User: The target is an AlpA family phage regulatory protein from Eubacteriales, possibly just one domain.

Target: MEYPKKVMNKKELLDMGFTRSYLDRAISVPGQTFAWRMNPANKSSPVMFDTQKFDQWRLREIAVAERARNQRQVVM

Starting 80-residue minibinder: SDFSEAELREVMREIERAFREYLRENPGAEAEARELMRQFRRHPEILAYYVRELRRRGLPLEDPDVMRTLLDMAKHVDQQ

This is the structural model for those sequences.
């Protein structure tokens, strides 16, 4: 997926068509390295995303889900 | 604050150098660069943290896409 900028905030990603629930789950993933708060002293400040790392994580999540679906179809 | 005055001055010089390089390729951005410097002087710790985080994450201001993001953000710093 192509992104207009290397760093985007949550609102800009929502404008691209991501859902709030998806982005909030992504932010909450333990150990994720693609999202951080612009001002850590202000919890109302925007959450910023490294869009290249976010997309790499997203594509890995899709691949894992597809493998799990395909494995459920395998008959023993 | 999380920054000494020496650290804030260092970040400001880093921003100014990166702006000079950016303006060679984007001469129409001079007014935006002046606005960012005005915002930095008003909110130095916020912008210093943000610039430091970008560098720590491998997103240096020397990259024009990163600089564009910083310039776009400056329009909204007072609203934080």
């Amino acid at each position: 997926m192509e992104y207009p900028k290397k760093v985007m905030n949550k609102k800009e990603l929502l404008d691209m068509g991501f859902t709030r629930s998806y982005l909030d789950r992504a932010i909450s993933v333990p150990g994720q390295t693609f999202a951080w708060r612009m001002n850590p002293a202000n919890k109302s400040s925007p959450v910023m995303f490294d869009t290249q790392k976010f997309d790499q994580w997203r594509l890995r999540e899709i691949a894992v889900a597809e493998r799990a679906r395909n494995q459920r179809q395998v008959v023993m | 604050s999380d920054f000494s005055e020496a650290e804030l001055r260092e970040v400001m010089r880093e921003i100014e150098r990166a702006f000079r390089e950016y303006l060679r390729e984007n001469p129409g951005a001079e007014a935006e660069a002046r606005e960012l410097m005005r915002q930095f002087r008003r909110h130095p710790e916020i912008l210093a943290y943000y610039v430091r985080e970008l560098r720590r994450r491998g997103l240096p201001l020397e990259d024009p896409d990163v600089m564009r993001t910083l310039l776009d953000m400056a329009k909204h710093v007072d609203q934080q």

Where is the site?

Model: The binder's third and fourth helices face target strand residues V7, W36 and M48, and loops bearing K5, K6, M38 and P46. All structures and outcomes here are computed, with no experimental check.

User: Binder R57, in helix 3, touches target W36 and hydrogen-bonds to the T33 backbone. Does R57→Q improve binding, or is it a liability?

Model: It greatly improves predicted binding, giving a new working design. Glutamine keeps both contacts, meets target D50 and hydrogen-bonds to K53, which may help in this setting.

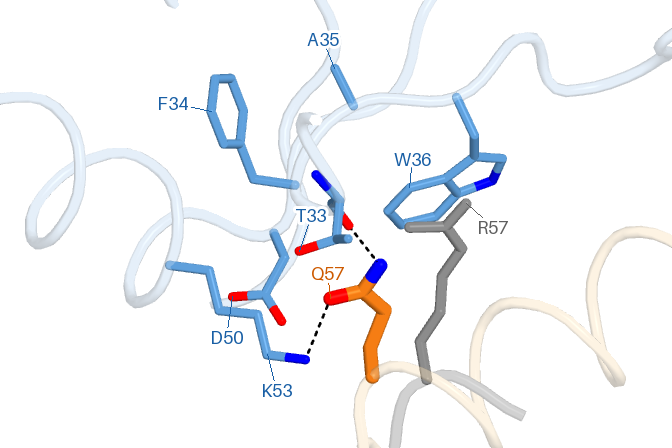
R57→Q beside target T33, W36 and K53, with the old side chain gray, the new orange and target residues blue. Only one of the repeated predictions is pictured each time, with dashes for its possible hydrogen bonds; the discussion ignores those that don't recur across predictions.

User: Binder I46, in helix 3, rests against target N39. How does I46→F rate?

Model: Very harmful, most likely. No reliable binding arrangement is predicted; perhaps the ring fits poorly among its present neighbours.

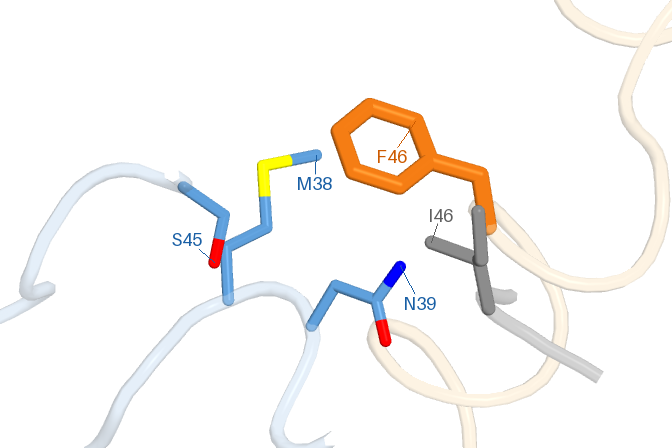
I46→F near target M38 and N39.

User: Binder Y49 touches target P40, Q57 bonds to target T33 and K53, and L70 grazes target M38. Could Y49→V + Q57→D + L70→I tighten the hold?

Model: No, a far looser hold is predicted, with uncertain placement. Aspartate might repel target D50, but any of these substitutions could contribute.

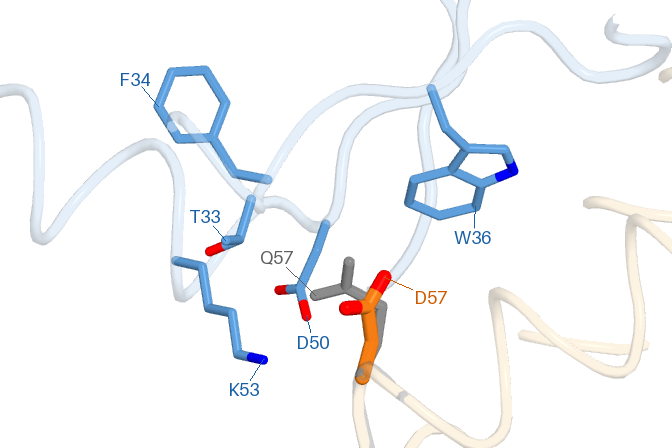
Q57→D overlaid on the earlier pose, near target W36 and D50.

User: Does I46→R, replacing that contact with target N39, hurt binding?

Model: Yes, predicted binding suffers badly, leaving no dependable pose. A long, charged side chain may suit the area around target M38 poorly.

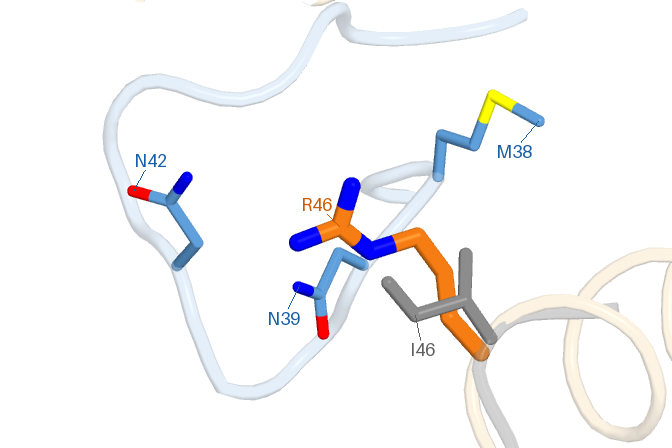
I46→R overlaid on the earlier pose, near target M38 and N39.

User: Binder D65, in helix 4, touches target K5 and K6. Is D65→S an improvement or a liability?

Model: A predicted improvement, and it joins the working design. Serine stays against K6 and hydrogen-bonds to its backbone, perhaps serving better than a charge that forms no salt bridge.

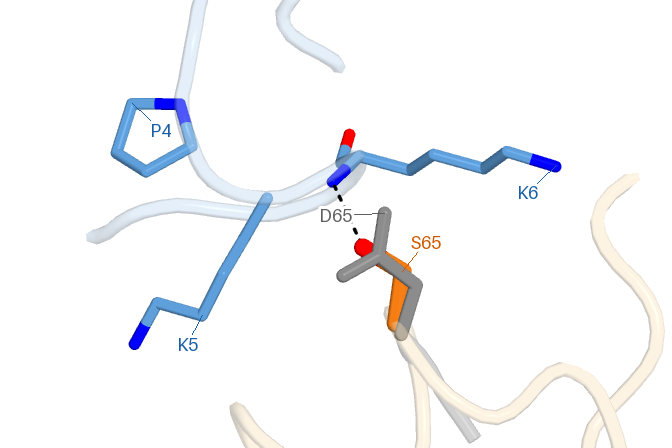
D65→S beside target K5 and K6.

User: Binder loop residue L59 brushes target K6, V7 and D50. Rate L59→F.

Model: Most likely very harmful, with no convincing complex predicted. There may be too little room for a rigid ring.

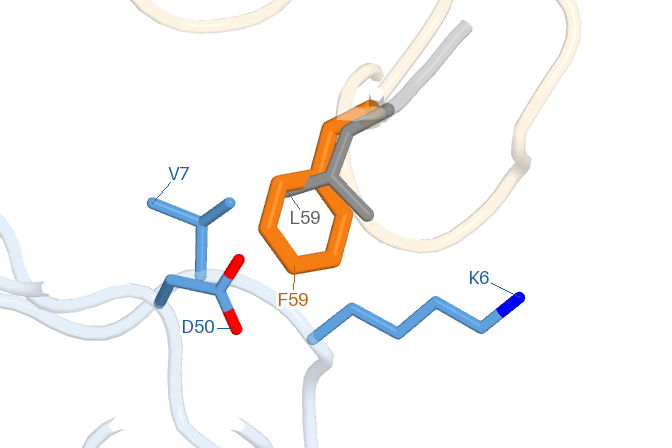
L59→F overlaid on the earlier pose, near target K6, V7 and D50.

User: Binder E53, in helix 3, lies against target W36. Could E53→Q give a tighter hold?

Model: No, the modelled hold is much looser. Glutamine finds no steady partner, the binder shifts, and contacts with target K5 and K6 are lost. Glutamate's charge may help orient the helix.

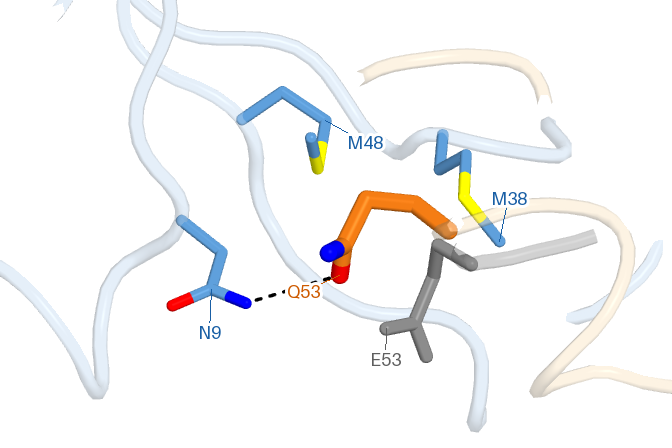
E53→Q with the old binder overlaid on the new pose, near target N9, M38 and M48.

User: Binder loop residue D63 forms a salt bridge with target K6. Does D63→N hurt?

Model: Yes, severely in the prediction, which cannot place this mutant reliably. Asparagine is similar in size but neutral, suggesting that so short a side chain needs its charge.

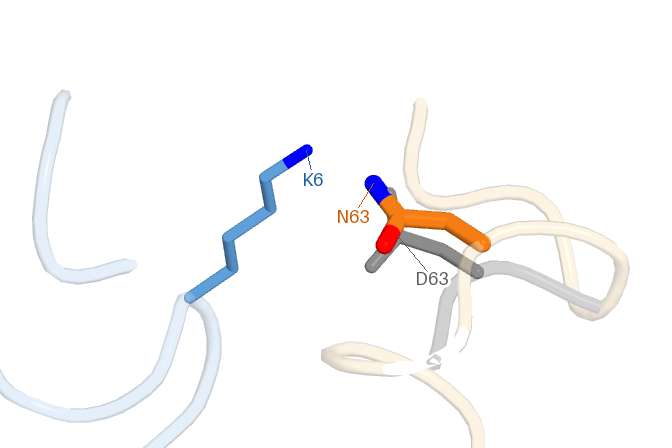
D63→N overlaid on the earlier pose, beside target K6.

User: Binder Q57 contacts target T33, W36, D50 and K53. Does the reversal Q57→R help or hinder?

Model: It helps predicted binding and is kept. Arginine retains T33 and W36 but loses the K53 bonds, while binder Y50 and L54 gain packing against W36. Only D65→S distinguishes this comparison from the first, so the preference may depend on context; the contacts don't fully explain it.

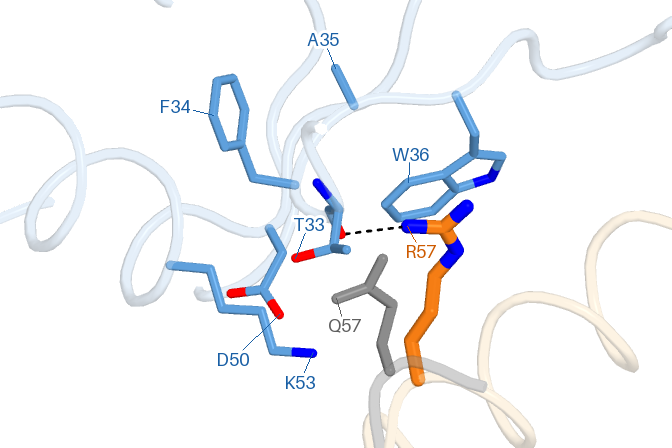
Q57→R near target T33, W36 and K53.

User: Binder Y50, in helix 3, covers target W36, M38 and M48, and R57 meets target T33 and W36. Rate Y50→W + R57→W.

Model: Very harmful, by prediction, with no trustworthy pose. Two bulky rings may crowd target W36, though their effects are not separated.

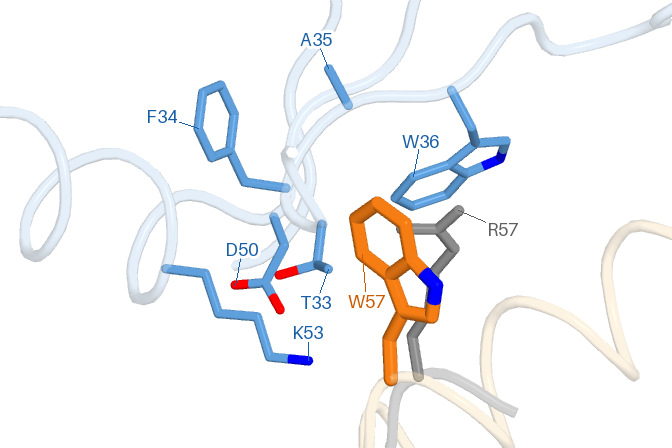
R57→W near target T33 and W36.

User: Besides Y50 on that patch, binder D72 in helix 4 pairs with target K5, near the like-charged E12. Could Y50→N + D72→E tighten the hold?

Model: Yes, a tighter hold is predicted, and both carry forward. Binder N50 hydrogen-bonds to target W36 and the M38 backbone, while E72 keeps the salt bridge. Directed polar bonds may outweigh the lost packing, but neither substitution is tested alone.

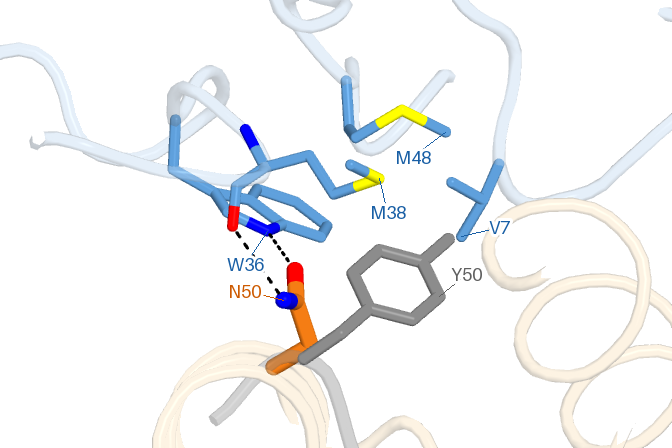
Y50→N beside target W36, M38 and M48.

User: Binder R57 now touches target D50 and K53 as well as T33 and W36. Does R57→W alone hurt?

Model: Yes, computed binding falls sharply. Tryptophan lies against target T33, F34, W36 and K53, but this apparently cannot replace the T33 backbone bond or the positive charge near D50.

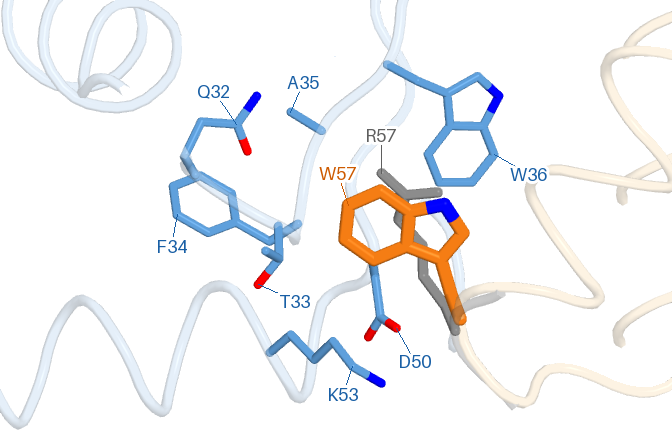
R57→W among target T33, F34, W36 and K53.

User: In helix 4, binder T69 touches target V7, and Q79 skims target N42. Is T69→Y + Q79→E an improvement or a liability?

Model: A major predicted liability. Tyrosine reaches target V7, W36 and M48, while glutamate has no steady partner. Binder N50, M73 and H76 each lose packing, so the ring may displace its neighbours, though Q79→E could share the blame.

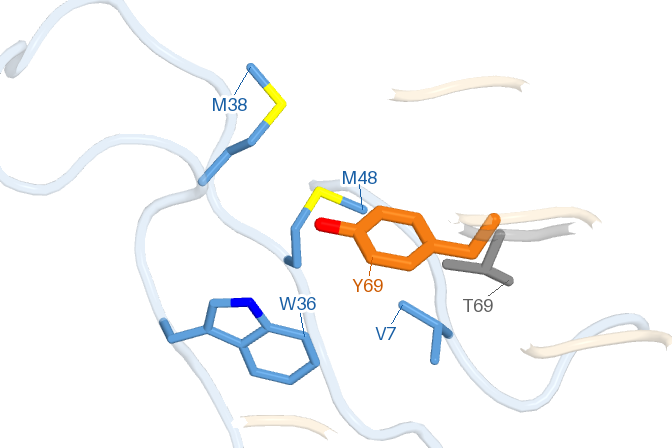
T69→Y near target V7, W36 and M48.

User: Binder R57 bonds to the target's T33 backbone, and E72 pairs with target K5. Rate R57→D + E72→H.

Model: Strongly harmful, most likely, as no credible arrangement is predicted. Repulsion from target D50, loss of the K5 salt bridge, or both could be responsible.

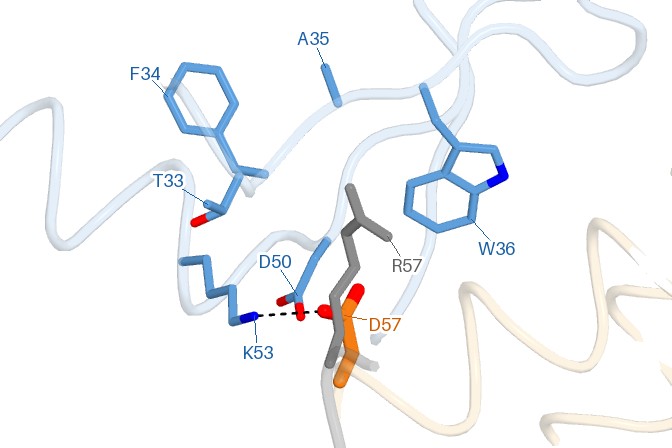
R57→D near target T33, W36 and D50.

User: Binder E16, in helix 1, has no steady target contact, I46 touches target N39, and H76, in helix 4, touches target M38 and P46. Could E16→R + I46→F + H76→Y give a tighter hold?

Model: Yes, the modelled hold tightens, and all three enter the working design. R16 still has no partner, F46 adds target M38, Y76 adds target S45, and binder Y49 gains a bond to the target's R37 backbone. The rings may enclose M38 better. Since I46→F alone fares badly in an earlier design, its effect probably depends on its neighbours.

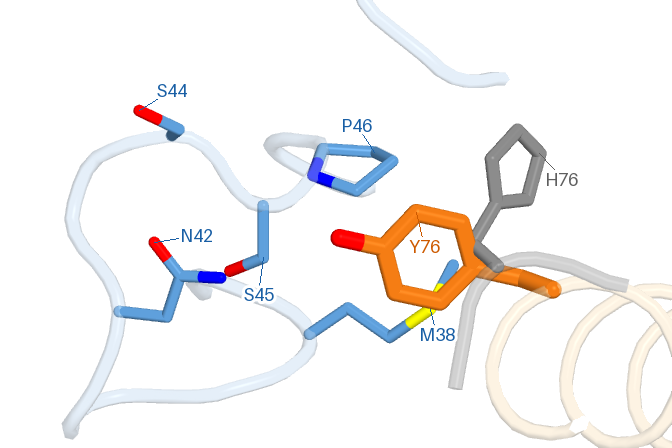
H76→Y beside target M38, S45 and P46.

User: With those rings on target M38 and binder E72 paired with target K5, does F46→I + E72→Y + Y76→F hurt?

Model: Yes, predicted binding weakens. I46 loses target M38, F76 loses target S45, and Y72 trades the salt bridge for a glancing contact with target N9. Any of these losses could matter.

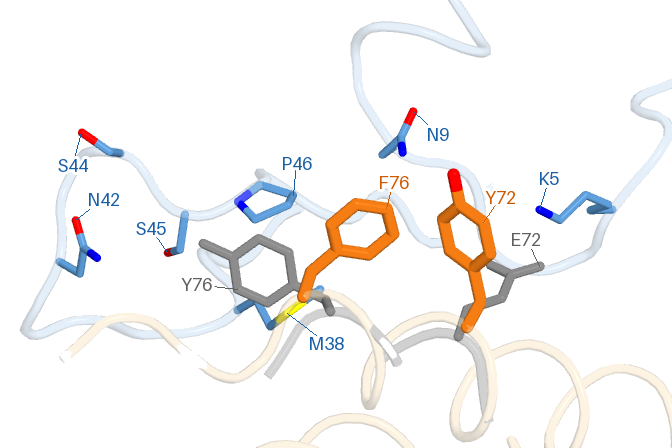
Y76→F + E72→Y near target K5, N9, M38 and P46.

User: Binder loop residue H43 has no steady target contact, F46 touches target M38 and N39, and N50 bonds to target W36 and M38. Does H43→Y + F46→I + N50→Q improve binding, or is it a liability?

Model: It's a large predicted liability. Y43 finds no partner, and Q50 keeps both bonds and adds the target's R37 backbone. However, I46 loses target M38, and binder Y49 loses target W36 and R37. An extra hydrogen bond may not repay disruption nearby.

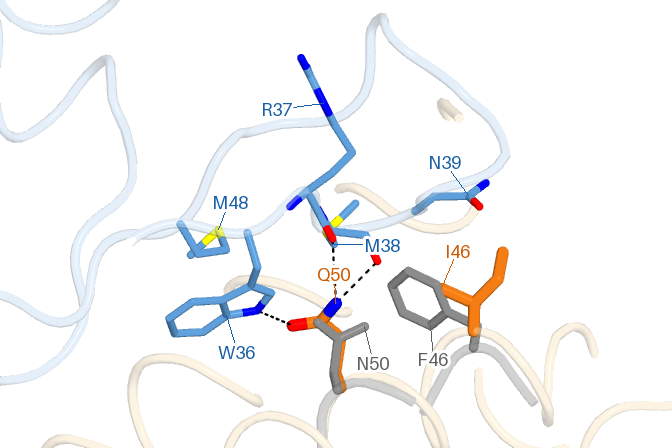
N50→Q + F46→I near target W36, R37, M38 and N39.

User: Binder D63 still pairs with target K6. Rate D63→Q.

Model: Neutral, most likely: predicted binding is similar, so D63 stays. Glutamine hydrogen-bonds to K6. Its reach may compensate for the missing charge where asparagine's cannot, although the surrounding design also differs.

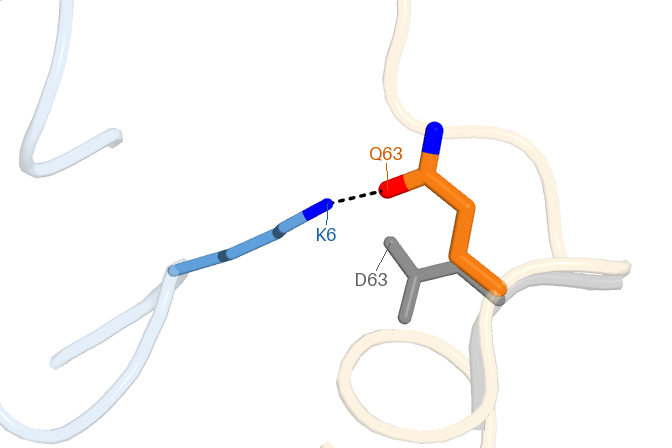
D63→Q beside target K6.

User: Binder M37, in helix 2, makes no steady target contact. Could M37→L tighten the hold?

Model: No, the expected hold stays similar, and M37 remains. Leucine also sits away from the target, which probably explains this.

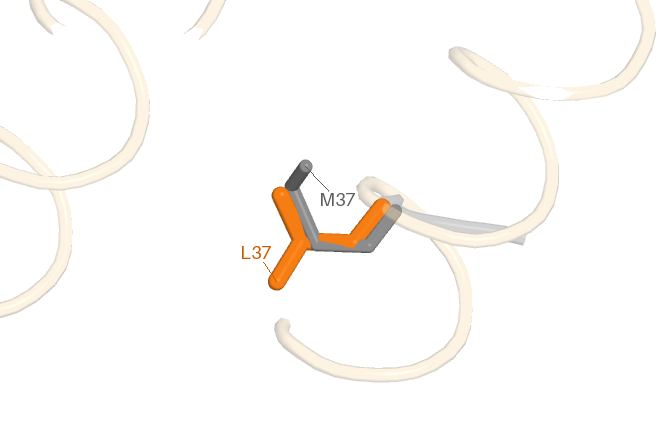
M37→L, with no target residue close enough to draw.

User: Which design is best overall?

Model: The one carrying E16→R + I46→F + Y50→N + D65→S + D72→E + H76→Y. It has a confidently modelled interface and is predicted to bind far better than the start.

Final sequence: SDFSEAELREVMREIRRAFREYLRENPGAEAEARELMRQFRRHPEFLAYNVRELRRRGLPLEDPSVMRTLLEMAKYVDQQ

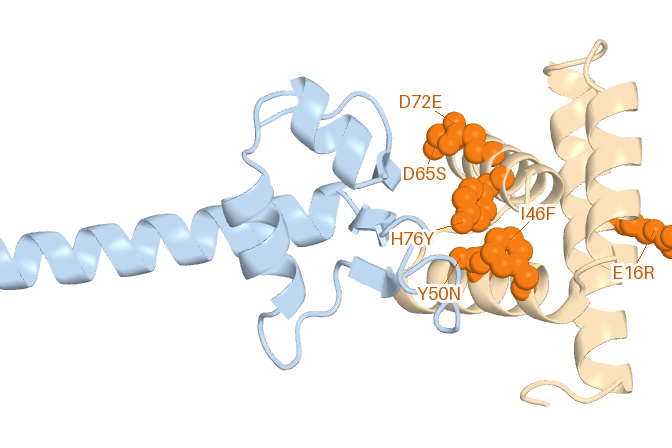
The final complex, with the target pale blue, the binder pale orange and side chains differing from the start as orange spheres.

User: What does this target want from a binder?

Model: The predictions favor surrounding target W36 with binder Y49, E53, L54 and R57, with a short polar N50 bonding to W36 and the target's M38 backbone. Position 57 suits arginine or glutamine, depending on context; both reach the target's T33 backbone. Around target M38, they favor binder M73 with aromatic F46 and Y76, although those rings are supported only in combination. Target K5 is matched by an acid at binder position 72, and K6 by aspartate or the longer glutamine at 63, with serine preferred at 65.

They disfavor neutralizing binder E53, and argue against asparagine at 63, arginine at 46, tryptophan at 57 and phenylalanine at 59. Aspartate at 57 and tyrosine at 69 are suspect too, though neither is tested alone. Added contacts appear to help little when they disturb the existing ones around target W36 and M38.